Notebook: a nanobody against UPF0102 protein AN477_22195

The target was UPF0102 protein AN477_22195 from Alicyclobacillus, in a sequence that may be a single domain of it: MNDRQLLGRAGEEFVERYLGSCLGWNIVSRNWRCAAGELDLVAIEHECLVIVEVRTRRGIETGRAVEAVDRKKLRQLYRVIPFFLAAFQSLSQLPLRLDVVALHIEHWTVQELTHVRNALILDLLYS
The starting binder was a nanobody, numbered sequentially along its chain: QVQLQESGGGLVQAGGSLRLSCAASGTISSIEIMGWYRQAPGKEREFVATIYPKGTTIYADSVKGRFTISRDNAKNTVYLQMNSLKPEDTAVYYCAVGRLGSGTGEGNYQYWGQGTQVTVSS

Predicted structure:
């Protein structure tokens, strides 16, 4: 496993602990995959199903990680979510939301965590 | 491996109550999520209730307000309190347990019980 893969996995593990231990959310799924793509984390906050996209950046030249959720990624998420709900039918009636959790990592240490709630329409808001 | 033993089923008149229990044994670390499903004759198995590790409960619309899921983590047991029972609740009830993030679909539930019959007469 190369450094980029290790950083991504470490970032997702960090975010899972943040959501579960700090926010008290119920984690539903980790790294769920289907033919259409994958979901990093899925959780429940109260009675809301939250798809959590995890972004990690390192180095001094890192931009704002939250802006890395582009139109292509959103289209991929739209294709994957129906497969997830079909596979988790007990959750299909819950309100659904997309959050982004962005990490700035240097020397294998999280320097900054930014949690953007309800990021599903981020592009539409800046049109 | 995890073994599940359901109990508490039986025959009851409409309007009555039953409490189902499901005790889990074996590899306890494999148990994070617990739930109940049911299957009536000639119908597909359907979701009834789920309880997550942090205490969130999810119910099928058809049982909300009448059924309550709870768990006793010390005994690794999940319960379903069924009140105001209707003939439409007649089914075999299955408990299910599993780890989060395992399997596909409702495949978070890796282990399923043999089922217990609930019959509600009018």
């Amino acid at each position: 496993m190369n450094d980029r893969q290790l950083l991504g996995r470490a970032g997702e593990e960090f975010v899972e602990r943040y959501l579960g231990s700090c926010l008290g959310w119920n984690i539903v799924s980790r790294n769920w995959r289907c033919a259409a793509g994958e979901l990093d984390l899925v959780a429940i906050e109260h009675e809301c199903l939250v798809i959590v996209e995890v972004r990690t950046r390192r180095g001094i030249e890192t931009g704002r990680a939250v802006e890395a959720v582009d139109r292509k990624k959103l289209r991929q998420l739209y294709r994957v979510i129906p497969f997830f709900l079909a596979a988790f039918q007990s959750l299909s009636q819950l309100p659904l939301r997309l959050d982004v959790v962005a990490l700035h990592i240097e020397h294998w240490t999280v320097q900054e965590l930014t949690h953007v709630r309800n990021a599903l329409i981020l592009d539409l808001l800046y049109s | 491996q995890v073994q599940l033993q359901e109990s508490g089923g039986g025959l009851v008149q409409a309007g009555g109550s039953l409490r189902l229990s499901c005790a889990a044994s074996g590899t306890i670390s494999s148990i994070e999520i617990m739930g109940w499903y049911r299957q009536a004759p000639g119908k597909e198995r359907e979701f009834v209730a789920t309880i997550y590790p942090k205490g969130t409960t999810i119910y099928a619309d058809s049982v909300k307000g009448r059924f309550t899921i709870s768990r006793d983590n010390a005994k690794n047991t999940v319960y379903l309190q069924m009140n105001s029972l209707k003939p439409e609740d007649t089914a075999v009830y299955y408990c299910a347990v599993g780890r989060l993030g395992s399997g596909t679909g409702e495949g978070n539930y890796q282990y399923w019980g043999q089922g217990t019959q609930v019959t509600v007469s009018s």
Every effect described here is computed, not measured: it reflects how a structure prediction model rated each modelled interface.

The first candidate carried the mutation Y52→V in CDR2, and it ranked lower than the starting design. In the start, the Y52 side chain lay against N26, V28 and I44, all on target strands. The model did not settle on a reliable placement for the valine variant, so its contacts can't be read. Valine is greasy enough for V28 and I44 but much smaller than tyrosine and has no aromatic ring, so it probably filled this spot less well. The starting design remained the current lead.

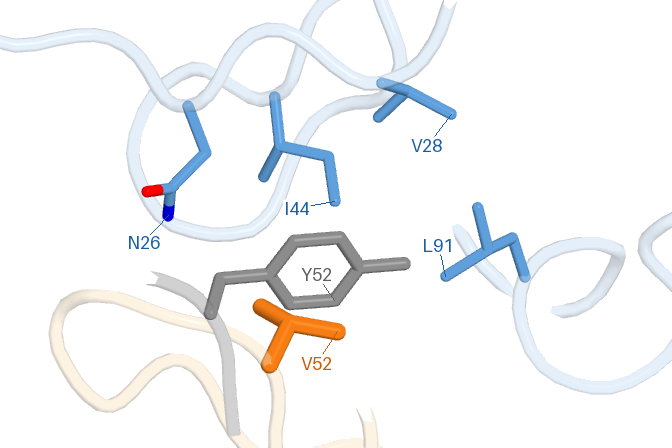
Close-up of Y52→V, with the old side chain in gray, the new one in orange and target residues N26, V28, I44 and L91 in blue. The close-ups each come from a single predicted structure, whose polar contacts are dashed; the discussion ignores those that don't recur across predictions.

The next candidate had P53→N, one position along in CDR2. It ranked higher and became the current lead. The contacts at the site explain little: both the proline and the asparagine only grazed the target's N26. The visible difference was in CDR3, where the binder's S102 gained a backbone-to-backbone hydrogen bond with R30 and packed against N31. How a change at position 53 would bring that about is not clear from the model.

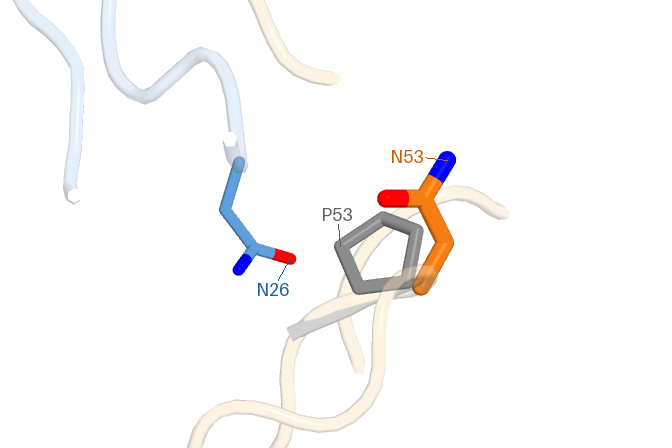
Close-up of P53→N beside target residue N26.

K54→R followed, also in CDR2, on the lead that now held N53. It ranked about level with that lead and was not carried forward. K54 had rested against G20 and N26, with its backbone hydrogen bonded to N26. Arginine kept that backbone bond, and its side chain added hydrogen bonds to S21 and to the backbone of G20, along with packing on G20 and G24. These extra contacts brought no predicted gain. Both side chains are long and positively charged, which may be why the swap was nearly neutral.

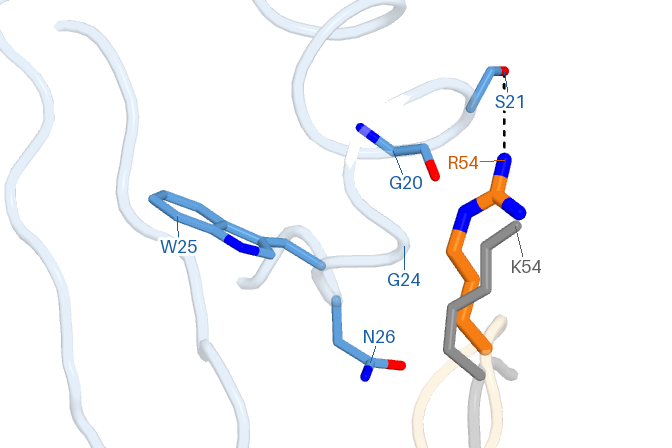
Close-up of K54→R with target residues G20, S21, G24, W25 and N26.

The candidate with G105→E, in CDR3, was predicted to destabilize the complex strongly. In the lead, G105 touched A87 and F88 only lightly. No dependable pose came back for the glutamate version. A likely reason is that a bulky, charged side chain suits neither the room nor the nonpolar character of that patch. The lead was unchanged.

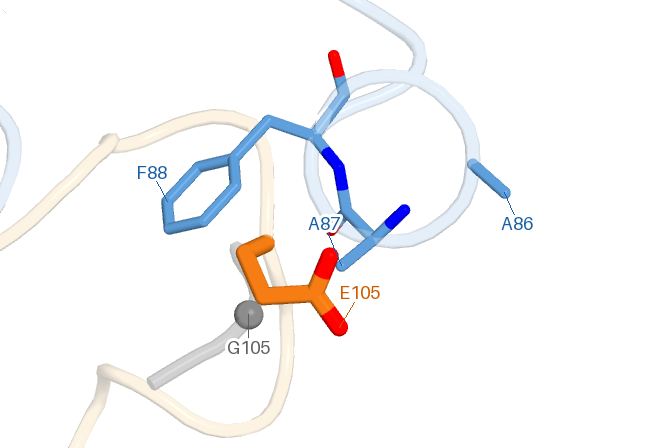
Close-up of G105→E, with the variant laid onto the earlier design's pose, near target residues A86, A87 and F88.

At the same position, G105→A was predicted to stabilize the complex, and it became part of the current lead. The alanine packed against F88, and its backbone formed a hydrogen bond with the backbone of A87. Its small, nonpolar methyl group plausibly suits this surface, where glutamate did not. CDR3 also shifted its contacts: S102 gave up its backbone bond with R30 and its packing on N31 but reached the backbone of R33 with its side chain, G103 took over from T104 a backbone hydrogen bond to W32, and T104 packed on A87.

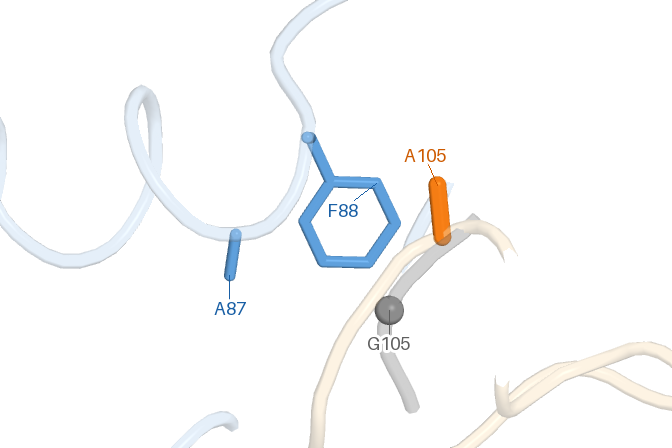
Close-up of G105→A beside target residues A87 and F88.

Two neighbouring CDR3 mutations came together next, L100→E plus G101→F. The candidate ranked far lower. L100 had packed on I27 and V28 while its backbone hydrogen bonded to R30, and the backbone of G101 had bonded to S29. Neither replacement was placed with confidence. A charged glutamate is a poor chemical match for I27 and V28, and phenylalanine is far bulkier than glycine, but the pair was tried only together, so the blame can't be divided. The lead stood.

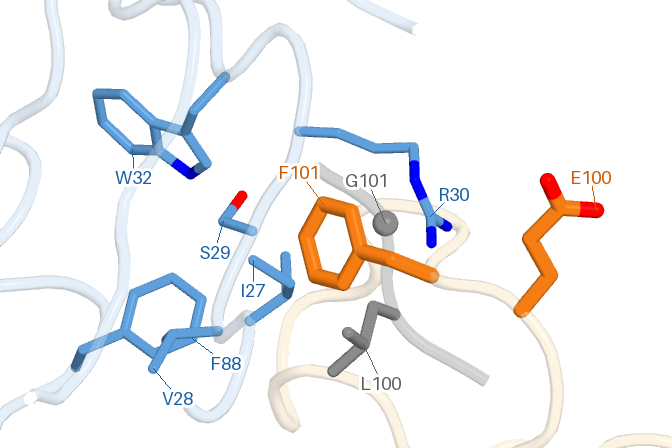
Close-up of L100→E and G101→F, with the variant laid onto the earlier design's pose, near target residues I27, V28, S29, R30, W32 and F88.

Another pair, K54→S plus I58→F, sat at two places in CDR2 and was also predicted to destabilize the complex by a wide margin. K54 had packed on G20, W25 and N26 and kept its backbone bond to N26, while I58 had packed on S90 and L91 of a target helix. The variant's pose was too uncertain to show what became of either contact. Serine is much shorter than lysine and uncharged, and phenylalanine is larger than isoleucine; either change could have hurt, and this candidate can't say which did. Both were dropped.

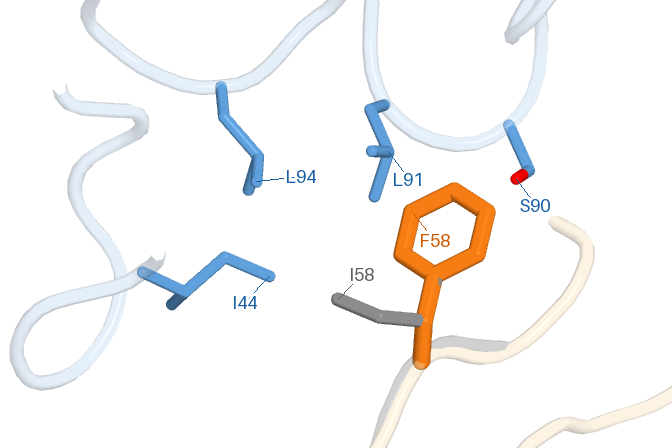
Close-up of I58→F, with the variant laid onto the earlier design's pose, near target residues I44, S90, L91 and L94.

L100→F was then tested by itself, and the candidate ranked far lower than the current lead. The leucine had been holding its place against I27 and V28, with the backbone bond to R30. Phenylalanine is nonpolar too, so greasiness alone is evidently not enough here. Its larger, flat ring may not fit the space leucine used, though without a trustworthy pose that remains a guess. L100 stayed.

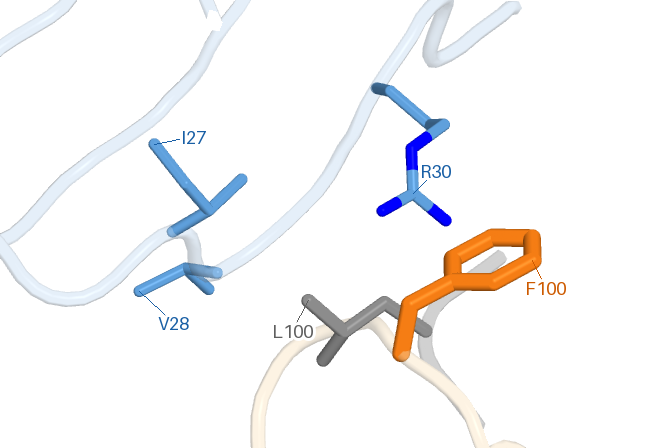
Close-up of L100→F, with the variant laid onto the earlier design's pose, near target residues I27, V28 and R30.

In CDR1, E32→Q also brought a large predicted destabilization. E32 formed a salt bridge with the target's R30, while sitting close to E16, which carries the same negative charge. Glutamine is nearly the same size but neutral. It would ease the repulsion from E16, yet it can't keep the salt bridge, and the loss of that bridge probably mattered more. The lead kept E32.

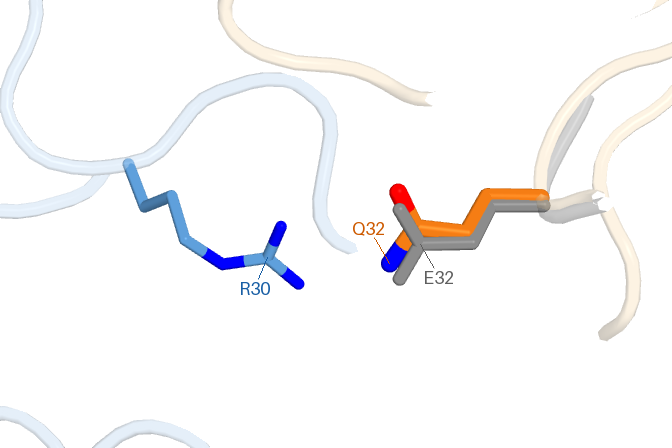
Close-up of E32→Q, with the variant laid onto the earlier design's pose, near target residue R30.

The next candidate paired Y52→F in CDR2 with A105→G in CDR3, the second returning position 105 to the glycine of the start. It ranked far lower. Y52 had packed on N26 and V28; A105 had packed on F88 and bonded through its backbone to that of A87. Going back to glycine removes the methyl group that had accompanied an earlier gain, and phenylalanine lacks only tyrosine's hydroxyl. The drop can't be assigned to one or the other, and the model gave no firm pose to help. Neither was kept.

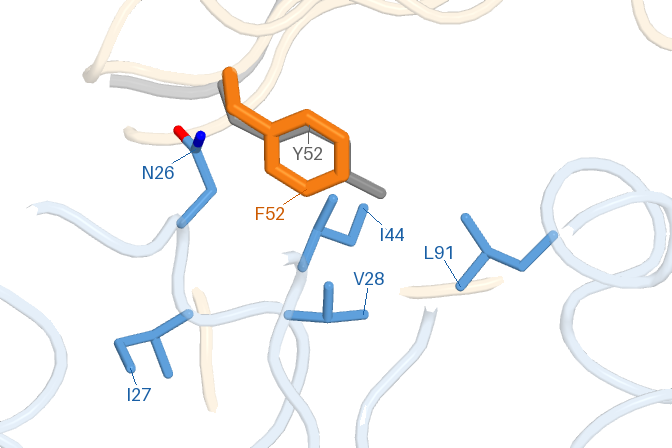
Close-up of Y52→F with target residues N26, I27, V28, I44 and L91.

T56→K plus L100→F came next, and this candidate was likewise predicted to be much less stable in complex. T56 in CDR2 had hydrogen bonded to N26 and packed on N26 and I44; L100 was in its usual place on I27 and V28. Since L100→F had already ranked far lower alone, it could account for the result, and the effect of lysine at 56 stays unknown. The lead did not change.

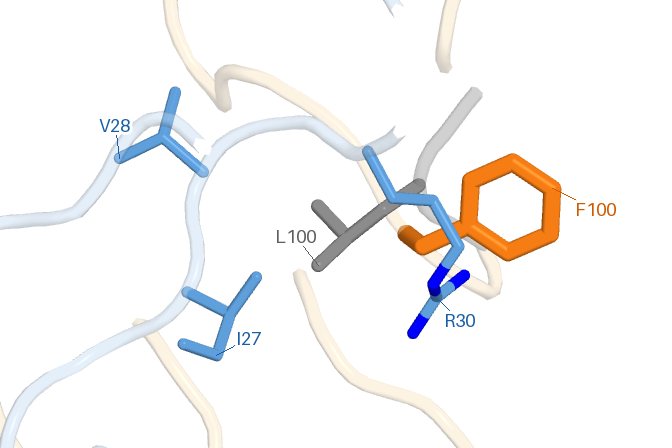
Close-up of L100→F, with the variant laid onto the earlier design's pose, near target residues I27, V28 and R30.

G103→A, in CDR3, ranked far lower. It adds a single methyl group, the same change that had helped two positions along at 105. G103 met the target through a backbone hydrogen bond to W32. Perhaps the loop has no room for a side chain there, or needs glycine's flexibility; the variant had no clear pose to settle it. Glycine was retained.

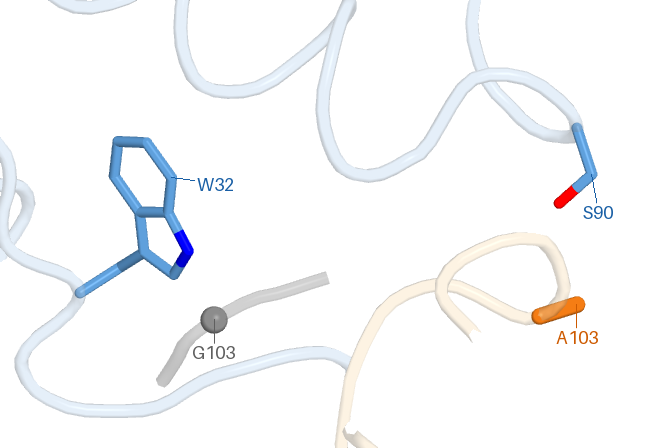
Close-up of G103→A, with the variant laid onto the earlier design's pose, near target residues W32 and S90.

L100→P plus E106→L, both in CDR3, ranked higher, and the two mutations entered the current lead together. P100 preserved what L100 had done, packing on I27 and V28 with its backbone bonded to R30. Position 106 had no steady target contact before or after. Nearby, R99 gained a salt bridge with E16 and packed on R30, and G101 gained a backbone-to-backbone bond with R30. In exchange, S102 lost its bond to the backbone of R33, T104 its packing on A87, and A105 its backbone bond with A87. The new salt bridge may have helped, but the share due to each mutation is unresolved.

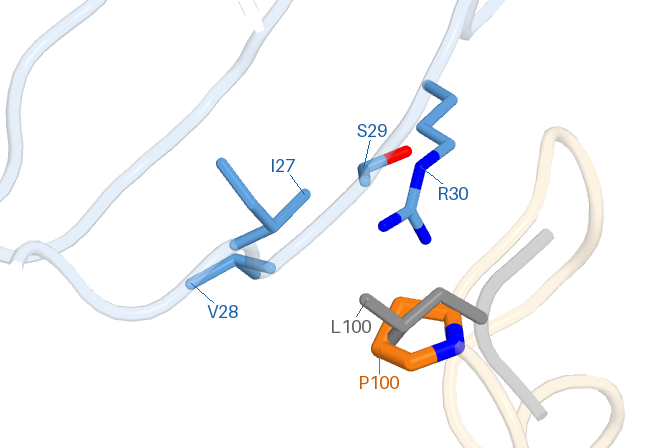
Close-up of L100→P with target residues I27, V28, S29 and R30.

On this new lead, K54→R returned alongside T57→L, and the candidate ranked far lower. K54 was now packed on G20, G24 and N26, with its backbone bond to N26, while T57 had no steady contact with the target. Arginine alone had been nearly neutral on an earlier lead, which casts some suspicion on leucine at 57, but the background had since changed and the contacts don't decide it.

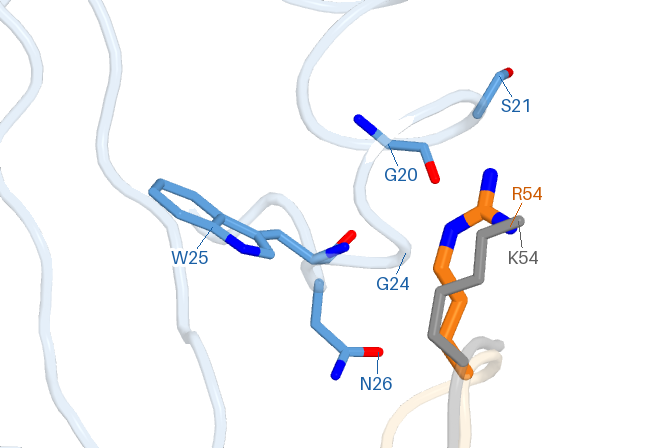
Close-up of K54→R with target residues G20, S21, G24, W25 and N26.

K54→T, made alone, was predicted to destabilize the complex strongly. Threonine is shorter than lysine and carries no charge, so it probably can't cover G20, G24 and N26 as lysine did. The current lead kept its lysine.

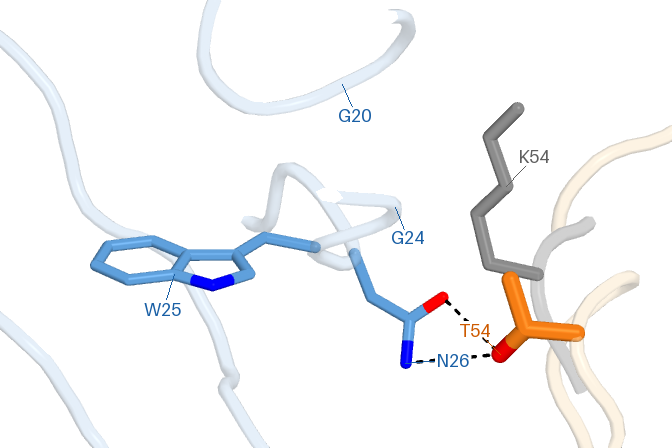
Close-up of K54→T with target residues G20, G24, W25 and N26.

That left the lead carrying P53→N, G105→A, L100→P and E106→L as the best design overall. It ranked far higher than the start, though the model was only moderately confident in its interface: QVQLQESGGGLVQAGGSLRLSCAASGTISSIEIMGWYRQAPGKEREFVATIYNKGTTIYADSVKGRFTISRDNAKNTVYLQMNSLKPEDTAVYYCAVGRPGSGTALGNYQYWGQGTQVTVSS

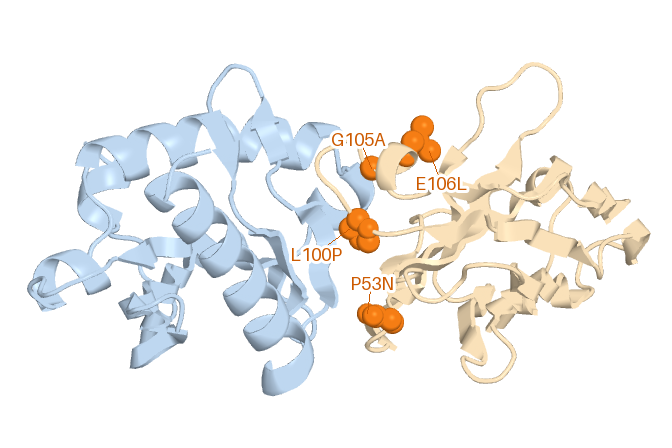
The whole complex, with the target in pale blue, the binder in pale orange and the side chains that differ from the start as orange spheres.

Taken together, the predictions favor a binder that lays CDR2 and CDR3 along the target's strand from N26 to R30 and reaches the helix residues beside it. At 52, a tyrosine against N26, V28 and I44 is favored over valine; phenylalanine was never tested alone. At 54, a long, positively charged side chain suits G20 and N26, and threonine is best avoided. At 100, the site facing I27 and V28 favors a compact nonpolar residue: leucine served, and proline did well alongside E106→L, while phenylalanine did badly. At 105, small and nonpolar is favored beside F88, and glutamate is not. Position 103 favors glycine, and position 32 a negative charge to pair with R30. Asparagine at 53 is favored too, for reasons the contacts don't show. Positions 56, 57, 58, 101 and 106 were changed only in combination, so what they need remains open.